Designing a minibinder against a YbeY-like endoribonuclease

The target is endoribonuclease YbeY-like isoform X1 from Gordionus sp. m RMFG-2023.

Target sequence: MTLLLKNLQKIVQINLKDISYDINKIRKIIGVSHLNLAVLCVDNDYIKYLNKTYRNDDRITDVISFPQLENLVNYPIVNNDECLGDIFLALPYIQERAKSNFNKEIQILVIHGICHLIGFNHTDDKSHEEMVCLEDFIMNQFCKDKQII

Starting minibinder: MDFPDAILLSPEQRRAGREIKRLVVAAGGDREALRRIEEEAERKYPPDALGPFEALFSPGEPYIVIDDDDDEPKYYSSSSSN

Computed backbone of the complex, before any changes:
């Protein structure tokens, strides 16, 4: 099952191996490592273009997700070769907001993006709270493997 | 922090994206194969059908990780310095 990670921006220097390790660890924690995933690191102009084109919103944002599947929460996929979808990360915008912890912010946004690809939504207050709690739980599981001093 | 729902593309855009990503992964970082995939996709799909997947053709090196439960992860770069 395949992660396609592509860096399309030159503003923020990144280590693709380190990011791919984090993404694959998150996929295993969530239980979607059997589904293909694409993660594209882009600049602010490109994410603004996506936001305008697909949401009619001229603002820069940190992450945009494009699912391949509509409702994995209720209809889990057990076959390999299916694609979960695509996550676009605006690295310069994320770096500006993250201040001192860019890698943690990337991890948070990947978790958030994958939850959206699965079909979790937060269009009302109740589903928003449930999604935040789920994302916090996943982040805590991710951090347990790294708590060594 | 942005919380809008994910963007669900049309069935045609999603089909194009699945095919393109499958071909890019199968190319395994081979730059000539990637270039041919781009040329064929531009002939086969109108720009509207490619959607956000035109990013797969932008200058930049894919980093592909193949994670099979039975095998060690494999990864590729289209550059020898990456």
């Amino acid at each position: 099952m395949t992660l396609l990670l592509k860096n399309l921006q030159k503003i923020v220097q990144i280590n693709l191996k380190d990011i791919s390790y984090d993404i694959n660890k998150i996929r295993k924690i969530i239980g979607v490592s059997h589904l293909n995933l694409a993660v594209l690191c882009v600049d602010n102009d490109y994410i603004k273009y996506l936001n305008k084109t697909y949401r009619n919103d001229d603002r820069i944002t940190d992450v945009i997700s494009f699912p391949q599947l509509e409702n994995l929460v209720n209809y889990p996929i057990v076959n390999n070769d299916e694609c979960l979808g695509d996550i676009f990360l605006a690295l310069p915008y994320i770096q500006e907001r993250a201040k001192s912890n860019f890698n943690k912010e990337i991890q948070i946004l990947v978790i958030h993006g994958i939850c959206h690809l699965i079909g979790f939504n937060h269009t009302d207050d109740k589903s928003h709270e449930e999604m935040v709690c789920l994302e916090d739980f996943i982040m805590n599981q991710f951090c347990k493997d790294k708590q060594i001093i | 922090m942005d919380f809008p729902d994910a963007i669900l593309l049309s069935p045609e855009q999603r089909r194009a994206g699945r095919e393109i990503k499958r071909l890019v992964v199968a190319a395994g970082g081979d730059r000539e194969a990637l270039r041919r995939i781009e040329e064929e996709a531009e002939r086969k799909y109108p720009p509207d059908a490619l959607g956000p997947f035109e990013a797969l053709f932008s200058p930049g090196e894919p980093y592909i990780v193949i994670d099979d439960d039975d095998d060690e992860p494999k990864y590729y770069s289209s550059s020898s310095s990456n």

Every structure and binding outcome here is computed, and none has been measured.

What happens when the starting binder, our first parent sequence, receives the replacements D2S, P4E and R18S? Predicted binding stays about the same, so the parent is kept. Loop position 2 has little contact either way, and E4 rests against target R55 as proline did. Serine at helix position 18 gives up the hydrogen bond to target Q68, which suggests that this bond is dispensable.

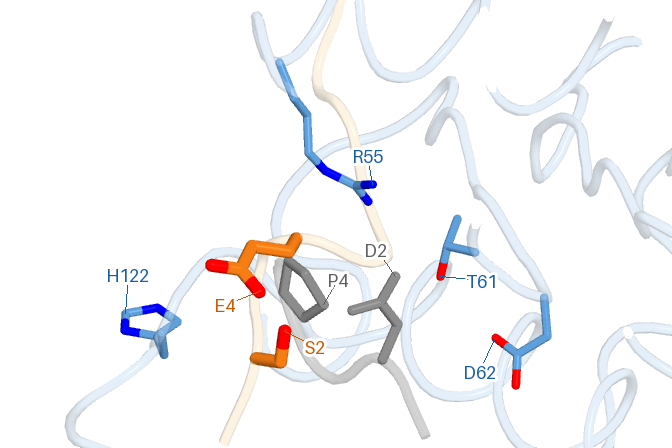
P4E and D2S with target R55, T61, D62 and H122, showing old side chains in gray, new ones in orange and the target in blue. Dashes in these pictures mark polar contacts in a single prediction; the description keeps to bonds found in a majority of the models.

How does a design with I7V, G60H and I64V compare? It is predicted to diminish binding. In the binder's opening loop, valine keeps the backbone pairing with target S65 but no longer reaches target I64. On the binder's first strand, V64 loosens its contact with target L4, while H60 finds no lasting partner. Both valines are a carbon shorter than isoleucine, so thinner packing may be responsible.

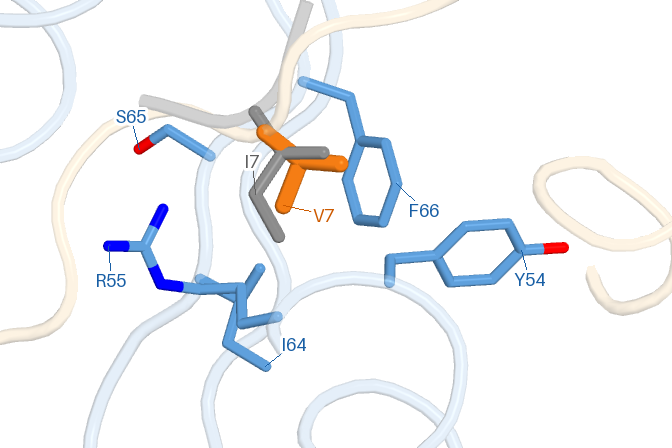
I7V with target Y54, R55, I64, S65 and F66.

What about F3D and V24Y? Together they are predicted to boost binding, and this design becomes the parent sequence. Binder F3 lay against target H112 and H122. Aspartate keeps the backbone hydrogen bond to H122 and adds a bond to H112, plausibly because a carboxylate suits polar histidine rings. On the first helix, Y24 retains valine's contact with target L4 and adds a hydrogen bond to K6. Either replacement could account for the gain.

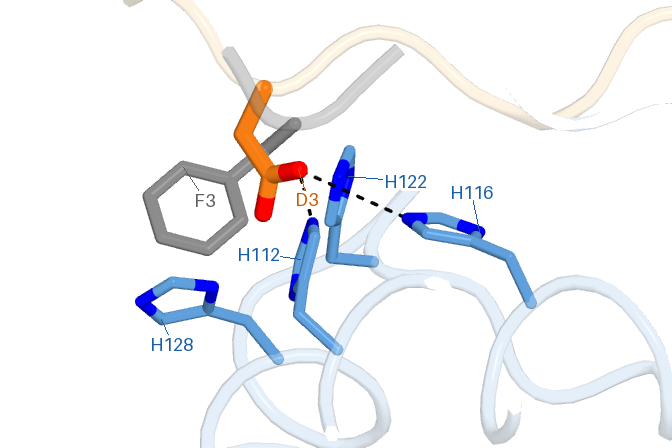
F3D with target H112, H116, H122 and H128.

What do F57W and P62Y do in the loop before the binder's first strand? Predicted binding diminishes. Tryptophan only grazes target K6, as phenylalanine did, while Y62 leans on K6 more than proline did. The contacts do not explain the decline, though removing proline may loosen the loop.

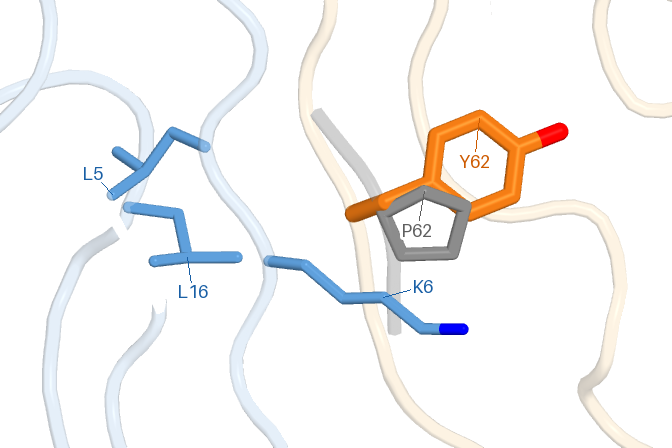
P62Y with target L5, K6 and L16.

How does that strand respond to Y63G and I66D? The pair is expected to diminish binding. Binder Y63 paired its backbone with target L5 and covered L5, L16, K17 and S20. Glycine has no side chain to cover them and generally favors strands poorly. Position 66 stays marginal, but binder V65 loses its pairing with target L3, suggesting a disturbed strand.

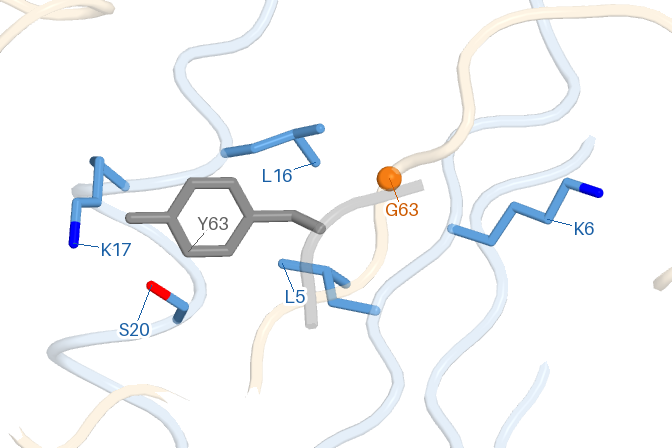
Y63G with target L5, K6, L16, K17 and S20.

Now consider I7P with V65T: which way does it go? This design is predicted to diminish binding sharply. Binder P7 still touches target Y54, R55, I64 and F66, but proline has no amide hydrogen to donate, and the backbone pairing with S65 disappears. Binder T65 lies against target T2 and no longer pairs with L3. Losing backbone bonds at separate sites probably explains the size of the drop.

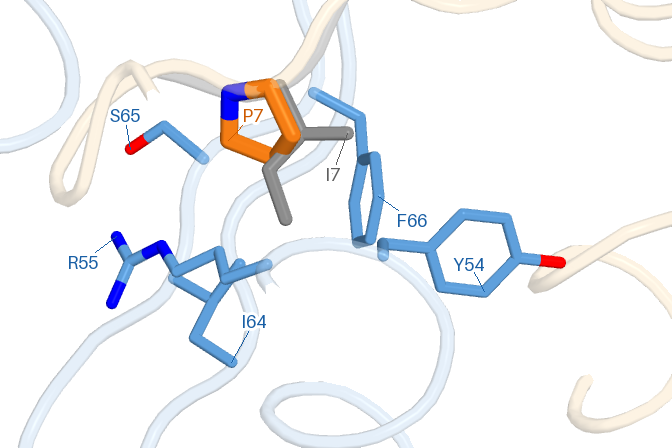
I7P with target Y54, R55, I64, S65 and F66.

And if the replacements are I7Y and K21Q? Binding is predicted to diminish. Binder Y7 preserves the pairing with target S65 but misses target I64, as valine did. On the first helix, neutral glutamine cannot reproduce lysine's salt bridge to target D86 and only skims the surface. Either loss could matter.

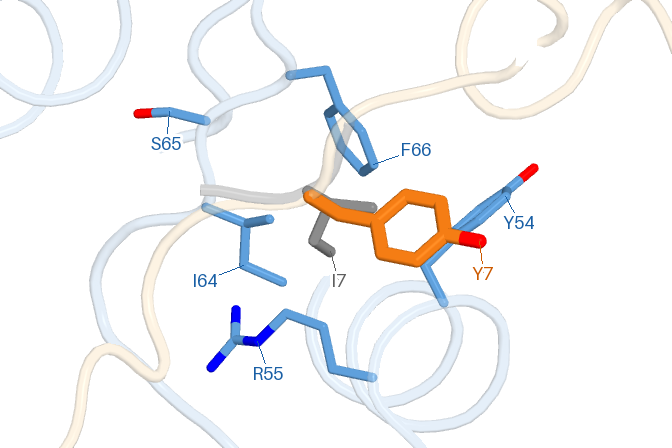
I7Y with target Y54, R55, I64, S65 and F66.

What should we expect from R15K and G60R? The prediction is diminished binding. Helix position 15 has no lasting target contact before or after, and R60 loses glycine's faint contact with target K6, N7 and L8. Nearby, binder Y63 lets go of its pairing with target L5. Glycine may allow a loop shape that other residues resist, which would also fit the earlier G60H design.

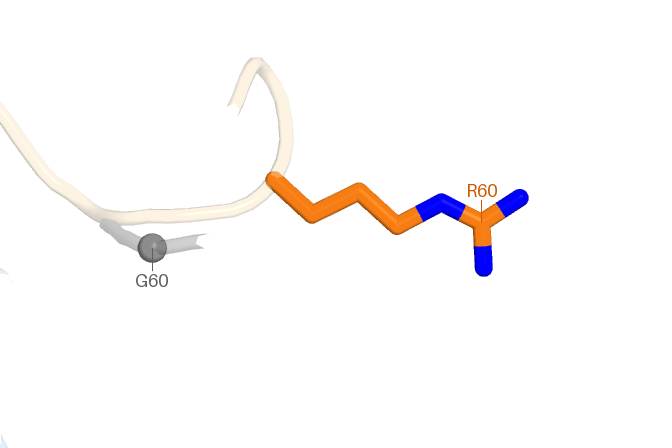
G60R, with the old binder laid onto the new pose and no target residue close enough to draw.

Where do Y24Q and E61D take us? They are predicted to diminish binding. Binder Q24 only brushes target L4 and K6, where tyrosine offered a ring to pack and a hydrogen bond. In the loop, D61 loses the backbone pairing that glutamate made with target N7, so even a replacement that preserves charge can come with a shifted main chain.

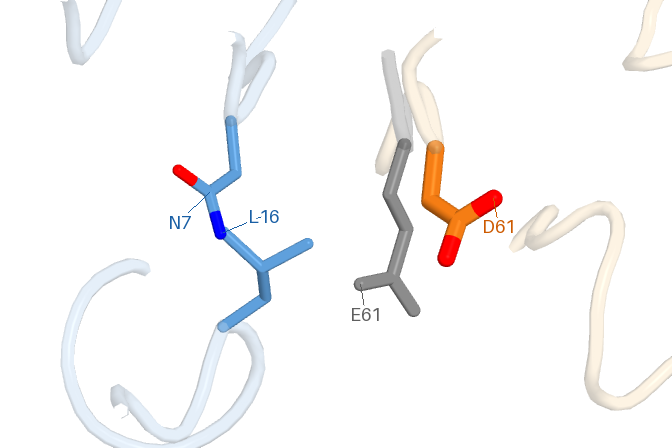
E61D with target N7 and L16.

How does the opening loop take A6K and I7Y? Modelled binding diminishes. Binder K6 keeps alanine's contacts with target S65, P67 and H116 and adds hydrogen bonds to the backbone of H116 and F120. However, binder Y7 loses target R55 and I64, and binder D5 loses its bond to R55. The new polar contacts apparently do not make up for the poorer fit along this loop.

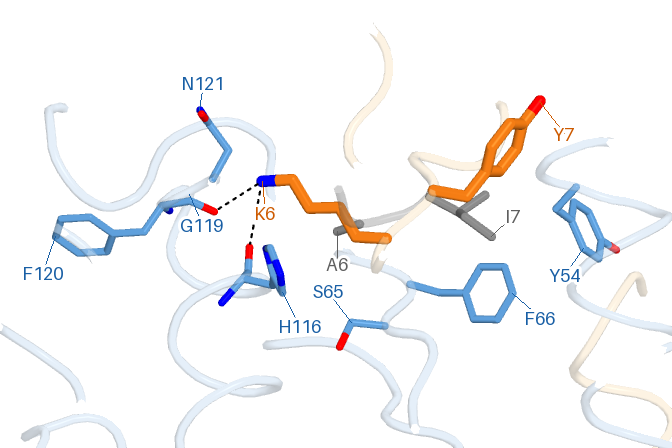
I7Y and A6K with target Y54, S65, F66, H116 and F120.

What comes of combining K21H, I66F and P73A? A large drop in binding is predicted. Binder H21 sits against target A38 and C83, but this shorter, mostly neutral side chain forfeits the salt bridge to D86. Binder F66 stays at the margin near target M1 and T2, and position 73 has no lasting contact with either side chain. The salt bridge is the clearest loss, although removing proline could also affect the fold.

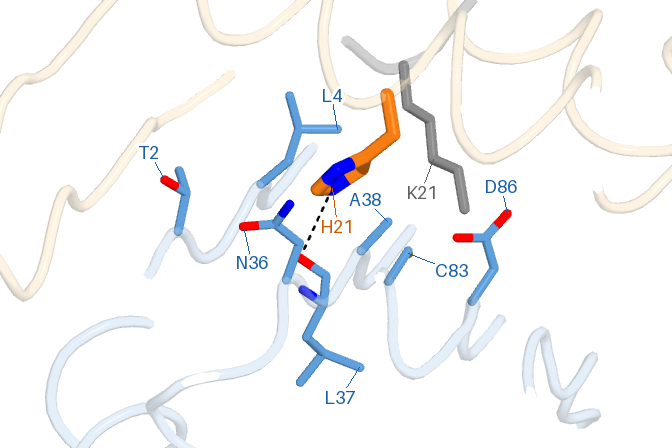
K21H with target A38, C83 and D86.

What if I66F comes with E61R and D68S? This combination is predicted to boost binding and becomes the parent sequence. Binder F66, formerly a marginal isoleucine, pairs its backbone with target L3 and nestles among L3, S20, Y21 and N24. Binder S68 bonds to target M1 and S33, where aspartate scarcely reached M1. Binder R61 trades main-chain pairing with target N7 for hydrogen bonds to the N7 and Q9 backbone, and lies along L8 and K10 despite the latter's like charge.

The strand has slipped by a residue, so binder I64 takes over from Y63 in pairing with target L5. Since F66 made none of its new contacts in the previous design, its fit seems to depend on the accompanying replacements.

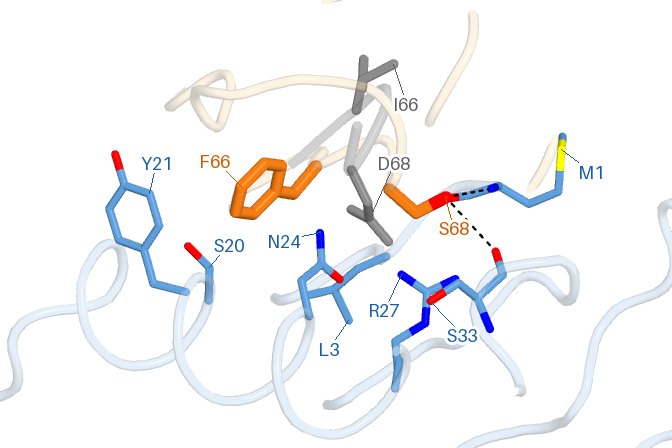
I66F and D68S with target M1, L3, S20, Y21, N24 and S33, with the old binder laid onto the new pose.

What follows from D3S and L9V? They are predicted to diminish binding greatly. In the current parent, binder D3 hydrogen-bonds to target H112, H116 and H122. Serine, shorter and uncharged, still touches H112 but bonds to target D62 instead. Binder V9 keeps leucine's contacts with target Y54 and F66, so the lost histidine bonds are the likelier cause.

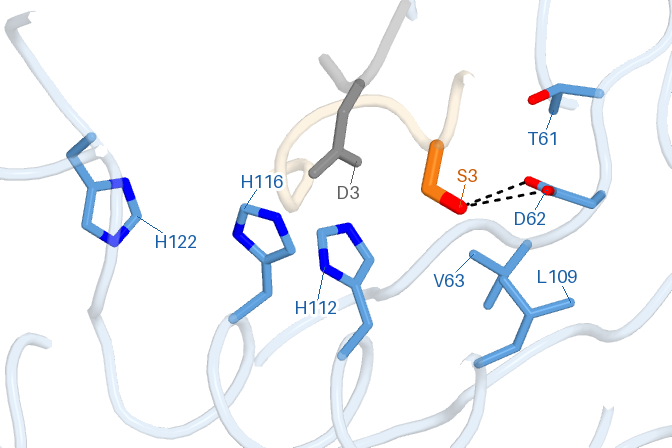
D3S with target D62, H112, H116 and H122.

How about I7V paired with L56Q? Here predicted binding falls steeply. Binder V7 again stops short of target I64. On the third helix, Q56 keeps the backbone bond to target K6 but loses leucine's hydrophobic contact with L40. Weaker nonpolar packing in both places is a reasonable explanation.

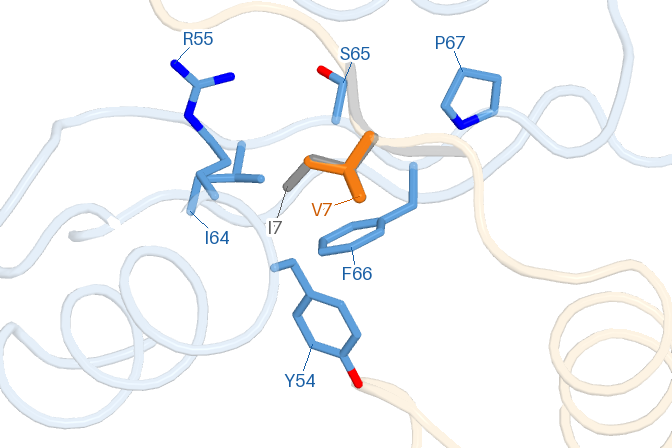
I7V with target Y54, R55, I64, S65 and F66.

What is the effect of Y24V, I64V and Y75E? Predicted binding is essentially unchanged, and the parent stays. Binder V24 exchanges the hydrogen bond to target K6 for contact with L4. Binder V64 still pairs with target L5 and touches L16, but loses K17 and S20. On the second strand, E75 keeps tyrosine's contact with target K17 and gives up L16. These positions appear to have some latitude.

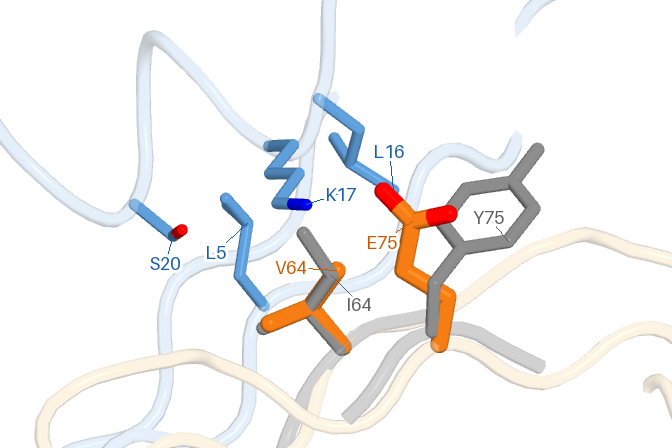
I64V and Y75E with target L5, L16, K17 and S20.

What happens with the loop replacements P46S and P73A? The design is expected to diminish binding markedly. Binder position 46 has no lasting target contact in either form, while A73 loses proline's contact with target Y21. That seems little for so large an effect. The prolines may help hold the binder's shape, which would fit the earlier decline with P73A, when that position made no lasting contact.

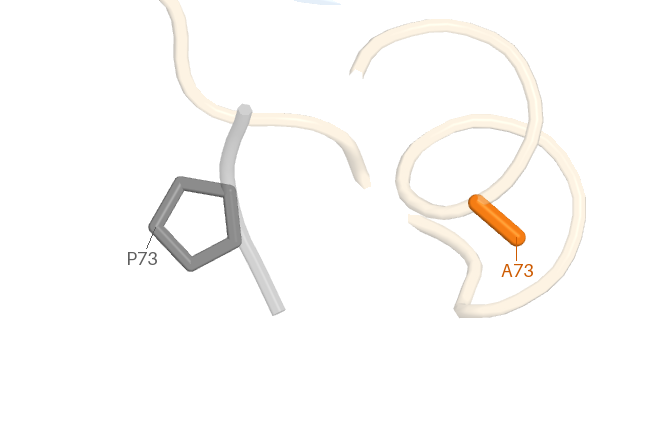
P73A, with the old binder laid onto the new pose and no target residue near enough to show.

Suppose I7V and L56Q are joined by F53Y: what then? Binding is predicted to diminish relative to the parent, though less than with that pair alone. Binder V7 and Q56 still miss target I64 and L40, respectively. On the third helix, Y53 keeps phenylalanine's contact with target D86 and adds a hydrogen bond to Q68, while Q56 now bonds to D86. Tyrosine may therefore offset part of the loss.

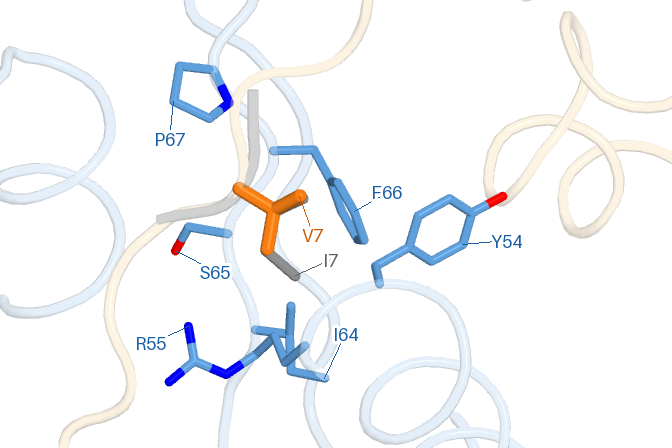
I7V with target Y54, R55, S65, F66 and P67.

How do F53Y and L56Q fare alongside I64V? This design is also predicted to diminish binding. Binder Y53 and Q56 again bond to target Q68 and D86, Q56 stays against L40, and V64 retains isoleucine's contacts. Binder D3 loses a hydrogen bond to target H122, but the replaced residues' contacts offer no clear explanation. L56Q is a suspect because every design carrying it ranks below its parent.

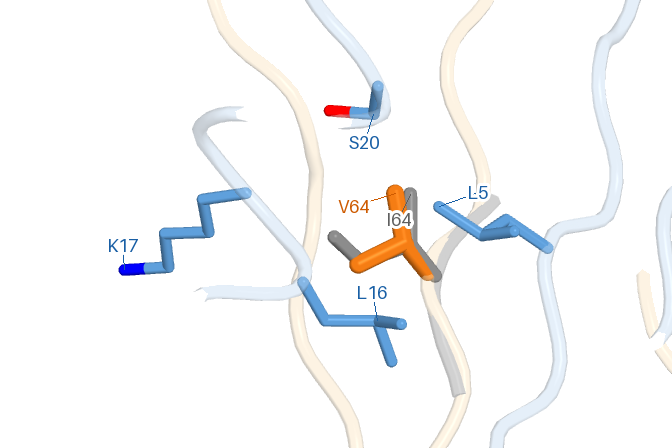
I64V with target L5, L16, K17 and S20.

What do D3P and K21H bring? Diminished binding is the prediction. Binder P3 has no lasting target contact, abandoning aspartate's bonds to H112, H116 and H122. Binder H21 settles against target L4, N36, L37 and A38 but loses the D86 salt bridge. Both replacements remove a charge from a site that appears to welcome it.

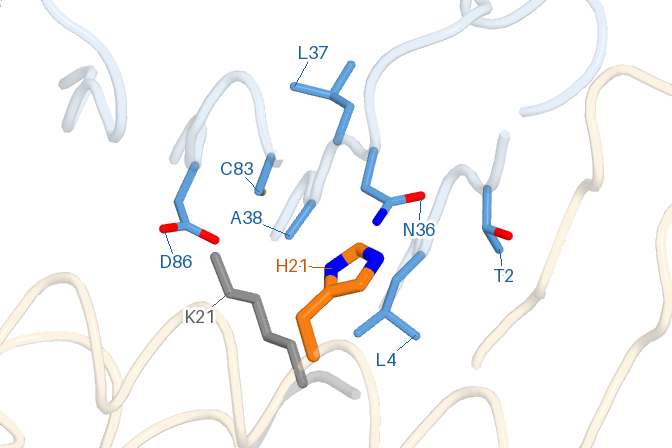
K21H with target L4, N36, L37, A38 and D86.

The best design overall carries F3D, V24Y, E61R, I66F and D68S. It is predicted to bind far better than the starting binder, with a confidently modelled interface.

Final sequence: MDDPDAILLSPEQRRAGREIKRLYVAAGGDREALRRIEEEAERKYPPDALGPFEALFSPGRPYIVFDSDDDEPKYYSSSSSN

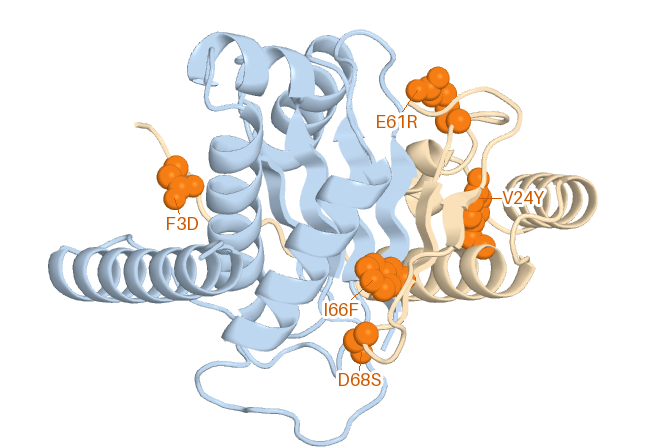
The final complex, with the target pale blue, the binder pale orange and side chains that differ from the start as orange spheres.

So what does this target want from a binder? In the opening loop, the predictions favor aspartate at position 3, facing target H112, H116 and H122. They favor isoleucine at 7, which reaches target Y54, R55, I64 and F66 while pairing with S65. On the helices, they favor lysine at 21 for target D86 and leucine at 56 near target L40, with binder P52 resting against target Y54, F66 and F88.

They also favor a binder strand paired along target M1, L3 and L5, with a branched hydrophobic residue at 64, phenylalanine at 66 and a small polar serine at 68, preceded by arginine at 61. Binder positions 18, 24 and 75 look more forgiving.

The predictions argue against breaking backbone pairing, removing the charges at binder positions 3 and 21, putting valine, tyrosine or proline at 7, and replacing G60 or the loop prolines at 46, 62 and 73. Because the replacements were made in groups, these preferences remain inferences about the individual positions.